Mutational analysis of a nanobody designed against a cyclophilin TM1367-like protein

The target was a cyclophilin TM1367-like domain-containing protein, modelled with this sequence: MVKKIKIITKATGAVEAEITWEKNPKTAEAVWRALPIEAHAATWGDEIYFPIPVKVGEENPQETVELGDLGYWPPGNSFCIFFGPTPVSRGDEIRPASPVNVFGKVVGDPRVFKKVKDGDLVRIERAE

Its binding site combined aromatic side chains on β-strands with neighboring loops and a short helical stretch. The starting nanobody (VHH) was: QVQLVESGGGLVQAGGSLRLSCAASGRLFRYFNMGWFRQAPGKEREFVAAIRYDDGSTYYADSVKGRFTISRDNAKNTVYLQMNSLKPEDTAVYYCAASLGGRVGIRYLSYIVYWGQGTQVTVSS

Predicted complex (target, then binder):
Amino acid sequence: MVKKIKIITKATGAVEAEITWEKNPKTAEAVWRALPIEAHAATWGDEIYFPIPVKVGEENPQETVELGDLGYWPPGNSFCIFFGPTPVSRGDEIRPASPVNVFGKVVGDPRVFKKVKDGDLVRIERAE
Amino acid sequence: QVQLVESGGGLVQAGGSLRLSCAASGRLFRYFNMGWFRQAPGKEREFVAAIRYDDGSTYYADSVKGRFTISRDNAKNTVYLQMNSLKPEDTAVYYCAASLGGRVGIRYLSYIVYWGQGTQVTVSS
């Protein structure tokens, strides 16, 4: 099952993404049910993240992720958007600070999120 | 997976000085913004000071500017708070805190992902 969302910032405009239930269905359901979400981004290398009103533990977590992945990071109860290497990445890998539950993917080029700065407002909405 | 342990709290007279230390476990310390918060009895936890991981920029609450100095030693995985010219109003439990990236300022509390256990600082008049 796949459902569409929009990730909206001033710097990027509305960016289409998808929530997928395949890898981490409990995480995906919790995030979907929490929408809409509004928060202020934190940057960490080529990642932005922000806390959300979702409290799930590790489900099927990954130590590395793919370009454009959306992940849930349990230590910070955070929605993460990955668009390149992080400070702990080696080579071309994209490595979270600790394992994340991947629950979605940015549609199109996720590197537009390089424009987002610390403190920028991020809004996540269901797409209809 | 990260543990933060504070030390150096205690009883001190007004006008005195105290140095707090916070030792962090794990190899990711150099990638964390580190900070200090405090909580007095019956009050909400409040920001005291922070230091960024990337450029070492420091930030202070207005109530402590000019009196407190935050610093870090990445080789020792330790962050310090030097507190000078202490006042009875500085009496609180002081907490070491860590975040990954993020703005240091108004919303910094919401980005904290690891907390220490706290150390008591008591300033007598």
């Amino acid at each position: 099952m796949v459902k569409k969302i929009k990730i909206i910032t001033k710097a990027t405009g509305a960016v289409e993404a998808e929530i997928t239930w395949e890898k981490n269905p409990k995480t995906a359901e919790a995030v979907w049910r929490a929408l809409p979400i509004e928060a202020h981004a934190a940057t960490w290398g080529d990642e932005i993240y922000f806390p959300i009103p979702v409290k799930v533990g590790e489900e099927n977590p990954q130590e590395t992720v793919e370009l454009g992945d959306l992940g849930y990071w349990p230590p910070g109860n955070s929605f993460c958007i990955f668009f390149g290497p992080t400070p702990v990445s080696r080579g071309d890998e994209i490595r979270p600070a600790s394992p994340v539950n991947v629950f979605g993917k940015v549609v199109g080029d996720p590197r537009v999120f390089k424009k987002v700065k610390d403190g920028d407002l991020v809004r996540i909405e269901r797409a209809e | 997976q990260v543990q933060l342990v504070e030390s150096g709290g205690g009883l001190v007279q007004a006008g005195g000085s105290l140095r707090l230390s916070c030792a962090a476990s794990g190899r990711l310390f150099r990638y964390f913004n580190m900070g200090w918060f405090r909580q007095a009895p019956g009050k909400e936890r409040e920001f005291v000071a922070a230091i960024r991981y990337d450029d070492g920029s420091t930030y202070y609450a207005d109530s402590v500017k000019g009196r407190f100095t935050i610093s870090r030693d990445n080789a020792k995985n330790t962050v310090y708070l030097q507190m000078n010219s202490l006042k009875p109003e500085d009496t609180a439990v002081y907490y070491c805190a860590a975040s990954l990236g993020g703005r240091v300022g108004i919303r910094y509390l919401s980005y904290i992902v690891y907390w220490g256990q706290g150390t008591q600082v008591t300033v007598s008049s």

Numbering is sequential along each chain rather than by an antibody scheme, and residues belong to the nanobody unless marked as the target's. Initially, CDR1 lay against target W44, P87, V88 and A97, and CDR2 reached target W44 and D118. CDR3 extended from target H40 and D118 across target W44, Y49 and W73. All structures and binding outcomes were computed; none was measured. Each mutant was built on and compared with the reference, the best design up to that point.

1. L100D with G102D, both in CDR3, lowered predicted affinity. L100 had rested against target W44, Y49, W73 and A97, and G102 had formed a backbone hydrogen bond to target D118. The mutant could not be placed reliably. A carboxylate among aromatic rings and another beside an aspartate were both plausible costs, but their effects were not separated.

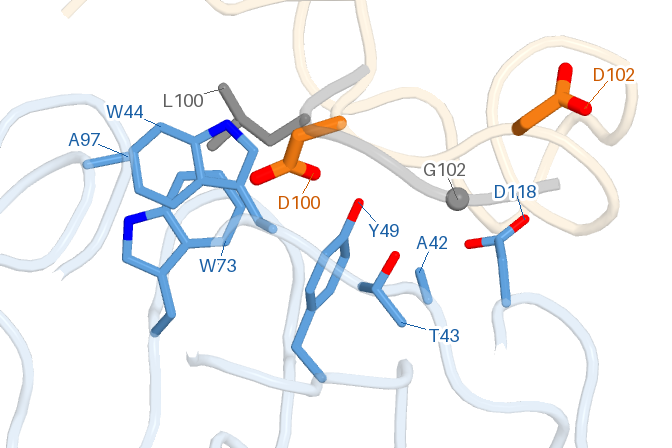
L100D and G102D near target W44, Y49, W73 and D118, with old side chains gray, new ones orange and target residues blue. Dashes in these pictures mark polar contacts in a single prediction; the discussion ignores those that don't recur across predictions.

2. G101H in CDR3 was predicted to be neutral and was not retained. Glycine had only grazed the target, whereas histidine packed against target Y49 and made a backbone hydrogen bond to it. This gain may have been offset by lost contacts from Y31 and Y53 to target W44, and from L100 to target A97.

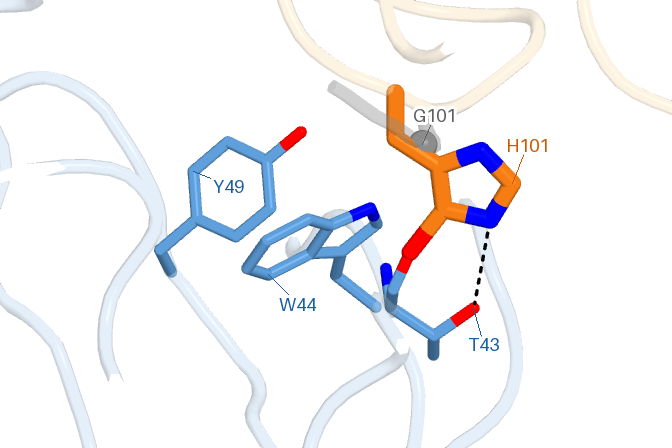
G101H beside target T43, W44 and Y49.

3. G101N reduced predicted binding. Glycine's light contact with target A42, T43, W44 and Y49 gave way to an uncertain binding mode. Since the larger histidine had been tolerated, size alone did not explain the result.

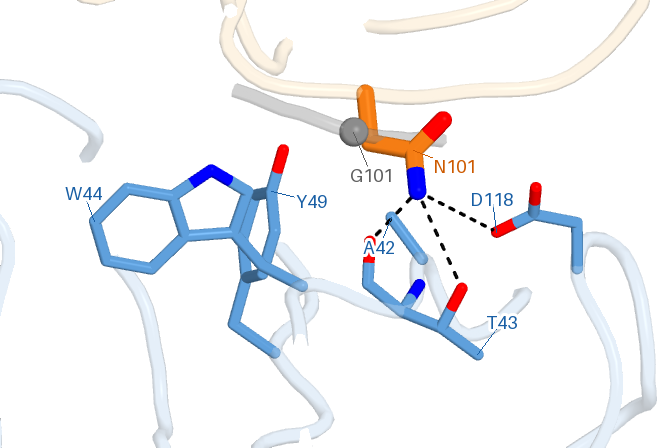
G101N with target A42, T43, W44, Y49 and D118.

4. The CDR3 pair G102I and V113L was computed to be unfavorable. In the reference, G102 bonded through its backbone to target D118 and V113 leaned on target W73; the mutant yielded no dependable complex. Either β-branching at 102 or a longer side chain at 113 could have been responsible.

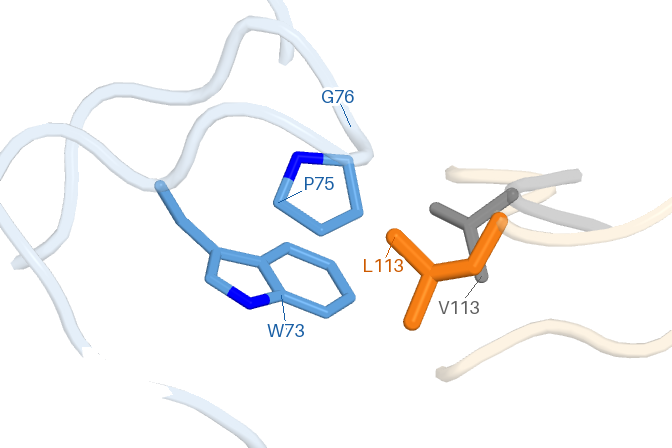
V113L laid onto the earlier design's pose, near target W73, P75 and G76.

5. G102R left predicted binding essentially unchanged and was not kept. Arginine preserved the backbone bond to target D118 and added packing there, but formed no salt bridge despite the opposite charges. R103 and V104 gained contacts while Y31, L100 and Y111 lost some, suggesting an even exchange.

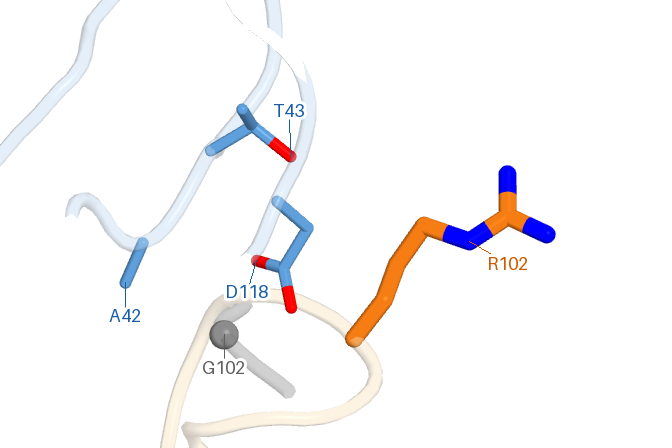
G102R beside target A42, T43 and D118.

6. Combining Y31M in CDR1 with L100Q in CDR3 was expected to give a weaker binder. Y31 had contacted target W44, P87 and V88, and L100 had occupied the aromatic patch. No convincing arrangement emerged for the mutant. A polar amide may have suited that patch poorly, although loss of the tyrosine ring could also have contributed.

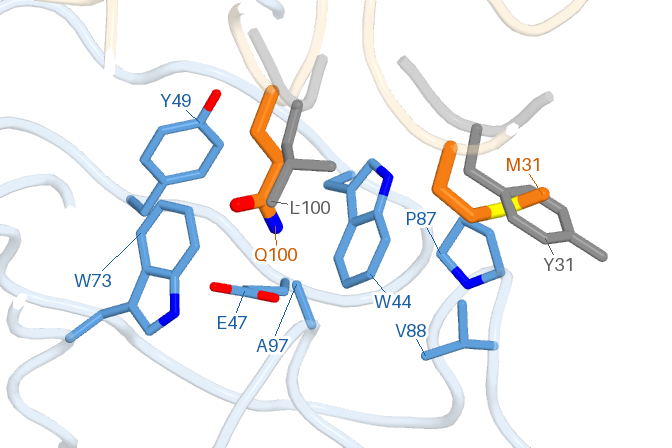
L100Q and Y31M among target W44, Y49, W73, P87 and V88.

7. Y53V in CDR2 made little difference to predicted affinity, and the reference stood. Valine gave up tyrosine's packing against target W44, and Y31 and Y111 also lost contacts. New backbone bonds from R103 and V104 to target D118 possibly compensated.

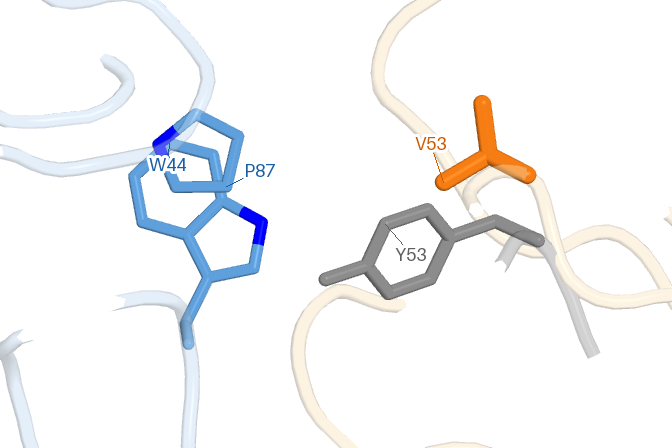
Y53V near target W44 and P87.

8. G102Y was computed to be neutral and was set aside. Like arginine, tyrosine kept the backbone bond to target D118 and lay against that residue. Position 102 apparently had room for a large side chain but gained little from one.

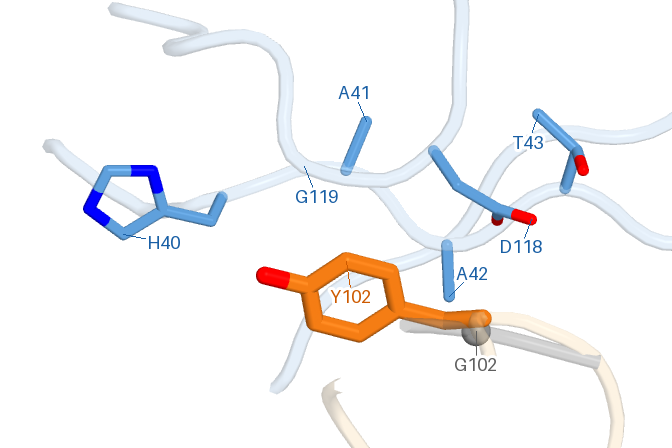
G102Y with target H40, A42, D118 and G119.

9. V113P in CDR3 gave much higher predicted affinity, and this mutant became the reference. Valine had contacted target W73, whereas proline engaged both target W73 and P75. Proline rings often pack well against aromatic faces, and the restricted backbone may also have steadied the loop. Elsewhere, R103 and V104 gained backbone bonds to target D118, while Y31 lost its bond to target W44, Y53 its packing there, and Y111 its packing against target H40. Those same shifts had accompanied the neutral Y53V, which pointed to the proline's local effects as the source of the gain.

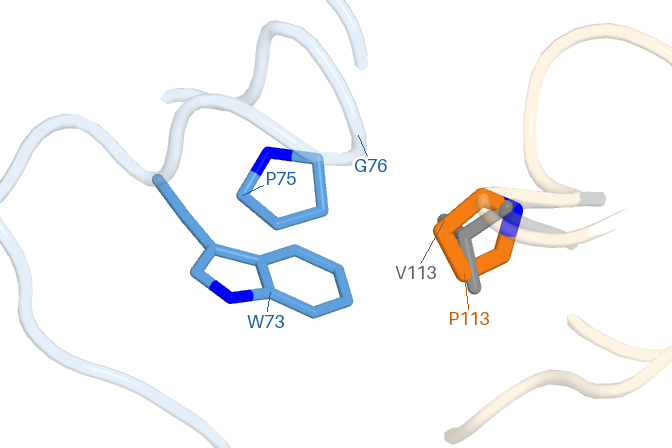
V113P beside target W73, P75 and G76.

10. With Y31L in CDR1, predicted binding was about the same, and tyrosine was retained. Leucine kept contact with target V88 but not target P87. L100 also lost some packing, and G101 lost a backbone bond to target Y49. The contacts did not explain why these losses cost so little.

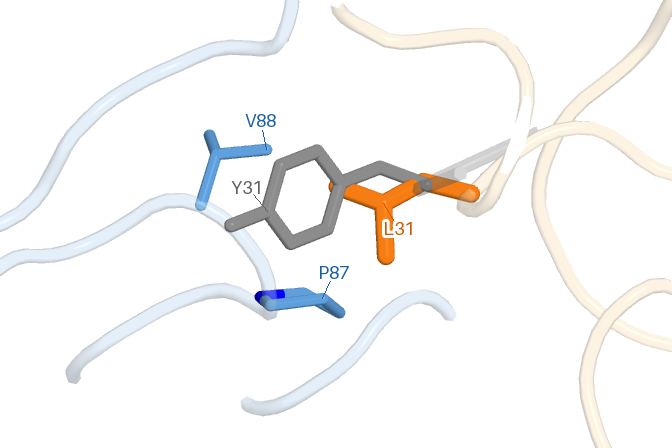
Y31L near target P87 and V88.

11. P113M was predicted to be strongly deleterious. Without the proline that had sat against target W73 and P75, the nanobody had no well-defined placement. Methionine is hydrophobic but long and flexible, so the position probably depended on compact shape or backbone restraint.

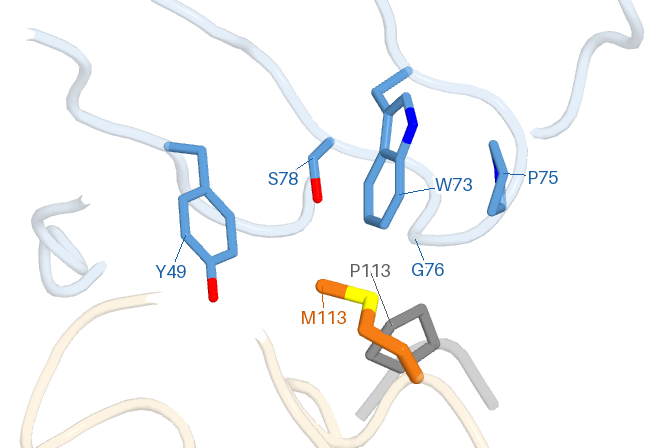
P113M with target Y49, W73, P75, G76 and S78.

12. L28T in CDR1 together with R103G in CDR3 improved predicted binding, and both were carried forward. L28 had by then only brushed target V88 and A97, and threonine made no stable contact. Position 103 lost its backbone bond to target D118, and Y31, L100 and G102 lost contacts too. The contacts therefore did not account for the gain, and neither mutation could be credited alone.

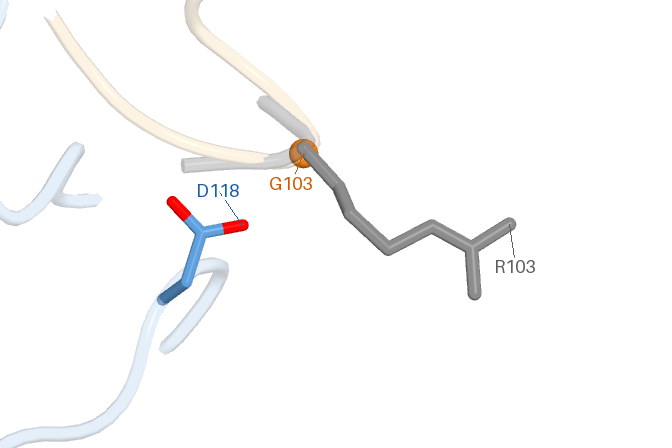
R103G beside target D118.

13. N33S in CDR1 with S99G in CDR3 was computed to be favorable, giving the next reference. Neither position contacted the target consistently, before or after. The backbone bond to target Y49 passed from G101 to L100. Smaller residues may have let the loops settle differently, although their individual roles were unresolved.

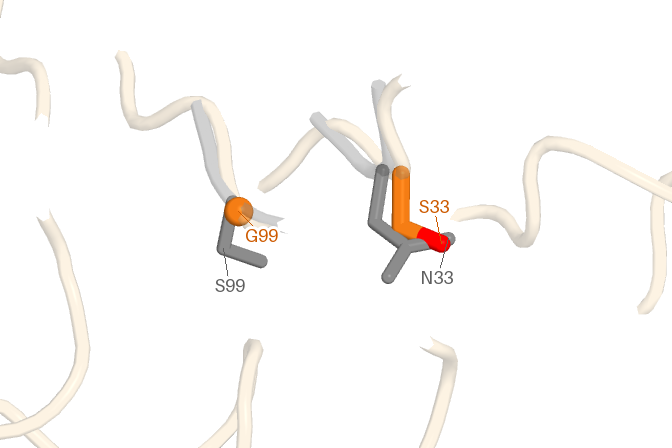
N33S and S99G, with no target residue close enough to be drawn.

14. The CDR3 mutant G101V was expected to be a much weaker binder. Glycine had skimmed target T43 and W44, and with valine no reliable complex was obtained. Given the earlier histidine and asparagine results, this position probably had particular backbone or shape requirements, with histidine perhaps compensating through its contact with target Y49.

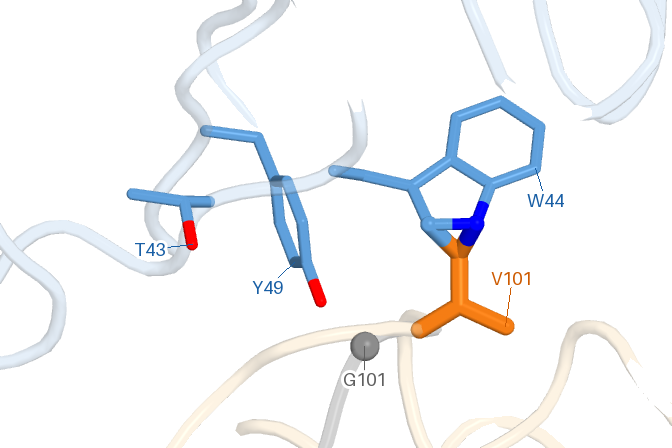
G101V near target T43, W44 and Y49.

15. G105L in CDR3 sharply lowered predicted affinity. Glycine had made only glancing contact with target A42 and Y49, whereas leucine pressed against target H40, A42 and G119. Backbone bonds around target W44 and Y49 were rearranged, V104 lost its packing against target A42, and Y111 lost its packing against target F50. The added bulk may have displaced neighbors from more useful positions.

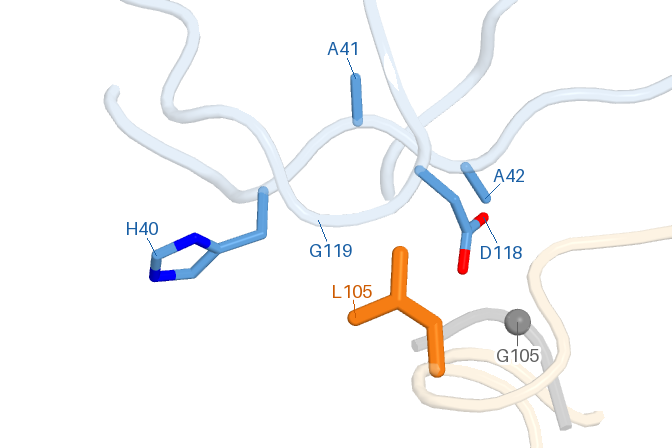
G105L near target H40, A42 and G119, with the old binder laid onto the new pose.

16. Y53Q in CDR2 was predicted to be beneficial and entered the reference. Tyrosine had rested on target P87, which glutamine scarcely reached, but Y31 gained packing against target A97 and F32 against target W73. The benefit was plausibly indirect, through a better seating of CDR1. Valine had been neutral here in an earlier background, so removing the ring was not necessarily sufficient.

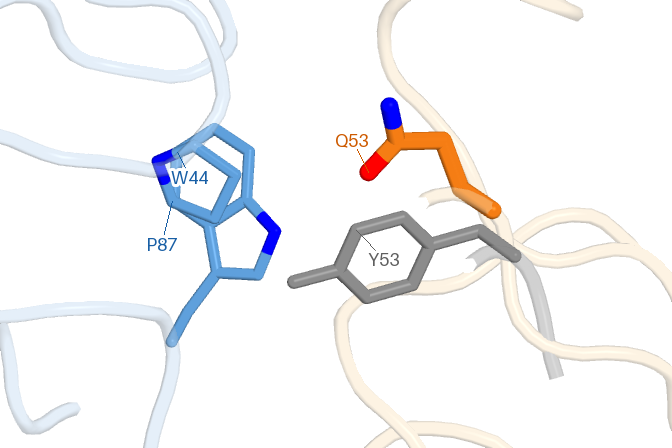
Y53Q with target W44 and P87.

17. L100P in CDR3 had no appreciable effect on predicted binding, and leucine stayed. Proline still packed against target W44, Y49 and W73, though not target A97, and the backbone bond moved from target Y49 to target W44. G101 bonded to target Y49 instead, and the newly gained CDR1 contacts were lost. Preserving nonpolar contact with the aromatic patch probably explained the tolerance.

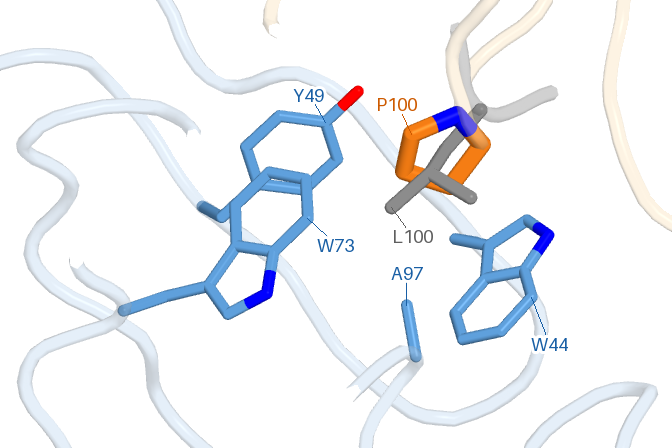
L100P among target W44, Y49, W73 and A97.

18. Y31L in CDR1 with G105Y in CDR3 greatly reduced predicted binding. Position 31 exchanged target A97 for target P87 while keeping target V88, and Y105 lay against target H40, A42 and G119, where glycine had made little contact. The nanobody shifted, and F32 lost contact with target W73. G105Y was the likelier cause, since Y31L alone had earlier been neutral and leucine at 105 strongly unfavorable, but it was not tested alone.

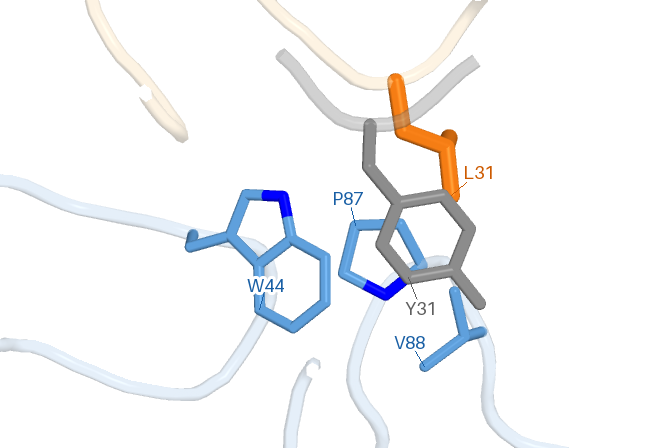
Y31L near target W44, P87 and V88, with the old binder laid onto the new pose.

The best design overall was mutant 16, which carried L28T, N33S, Y53Q, S99G, R103G and V113P. Its interface was modelled with confidence, and its predicted affinity was far higher than that of the starting nanobody. Its sequence was: QVQLVESGGGLVQAGGSLRLSCAASGRTFRYFSMGWFRQAPGKEREFVAAIRQDDGSTYYADSVKGRFTISRDNAKNTVYLQMNSLKPEDTAVYYCAAGLGGGVGIRYLSYIPYWGQGTQVTVSS

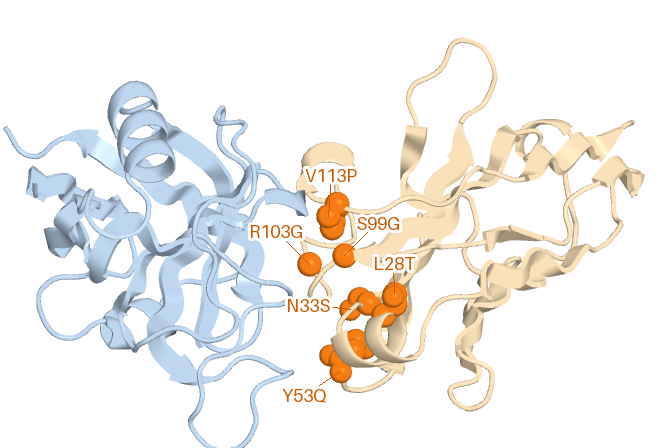
The final complex, with the target pale blue, the binder pale orange and side chains that differ from the start shown as orange spheres.

The predictions favored a binder that covered the target's aromatic patch with compact nonpolar side chains. The clearest preference was for proline at 113, against target W73 and P75, while leucine or proline served at 100, against target W44, Y49 and W73. Around this center, V104 packed against target A42 and bonded through its backbone to target D118. Y111 bonded to the backbone of target H40 and lay against target A42 and P51. Aromatic residues completed the interface, with Y31 on target V88 and A97, F32 on target W73 and A97, and Y114 on target P75. R30 remained near target R90, a possible repulsion that was not tested.

The predictions also favored glycine at 101 and 105, glutamine at 53, and the smaller residues introduced in pairs at 28 and 103 and at 33 and 99, although none made substantial contact. They disfavored bulk at 105, asparagine or valine at 101 and methionine at 113. Charged or polar residues at 100 also appeared unsuitable, on evidence from double mutants only. Added contact was by itself a poor guide, since large side chains at 102 and 105 touched more of the target without raising predicted affinity.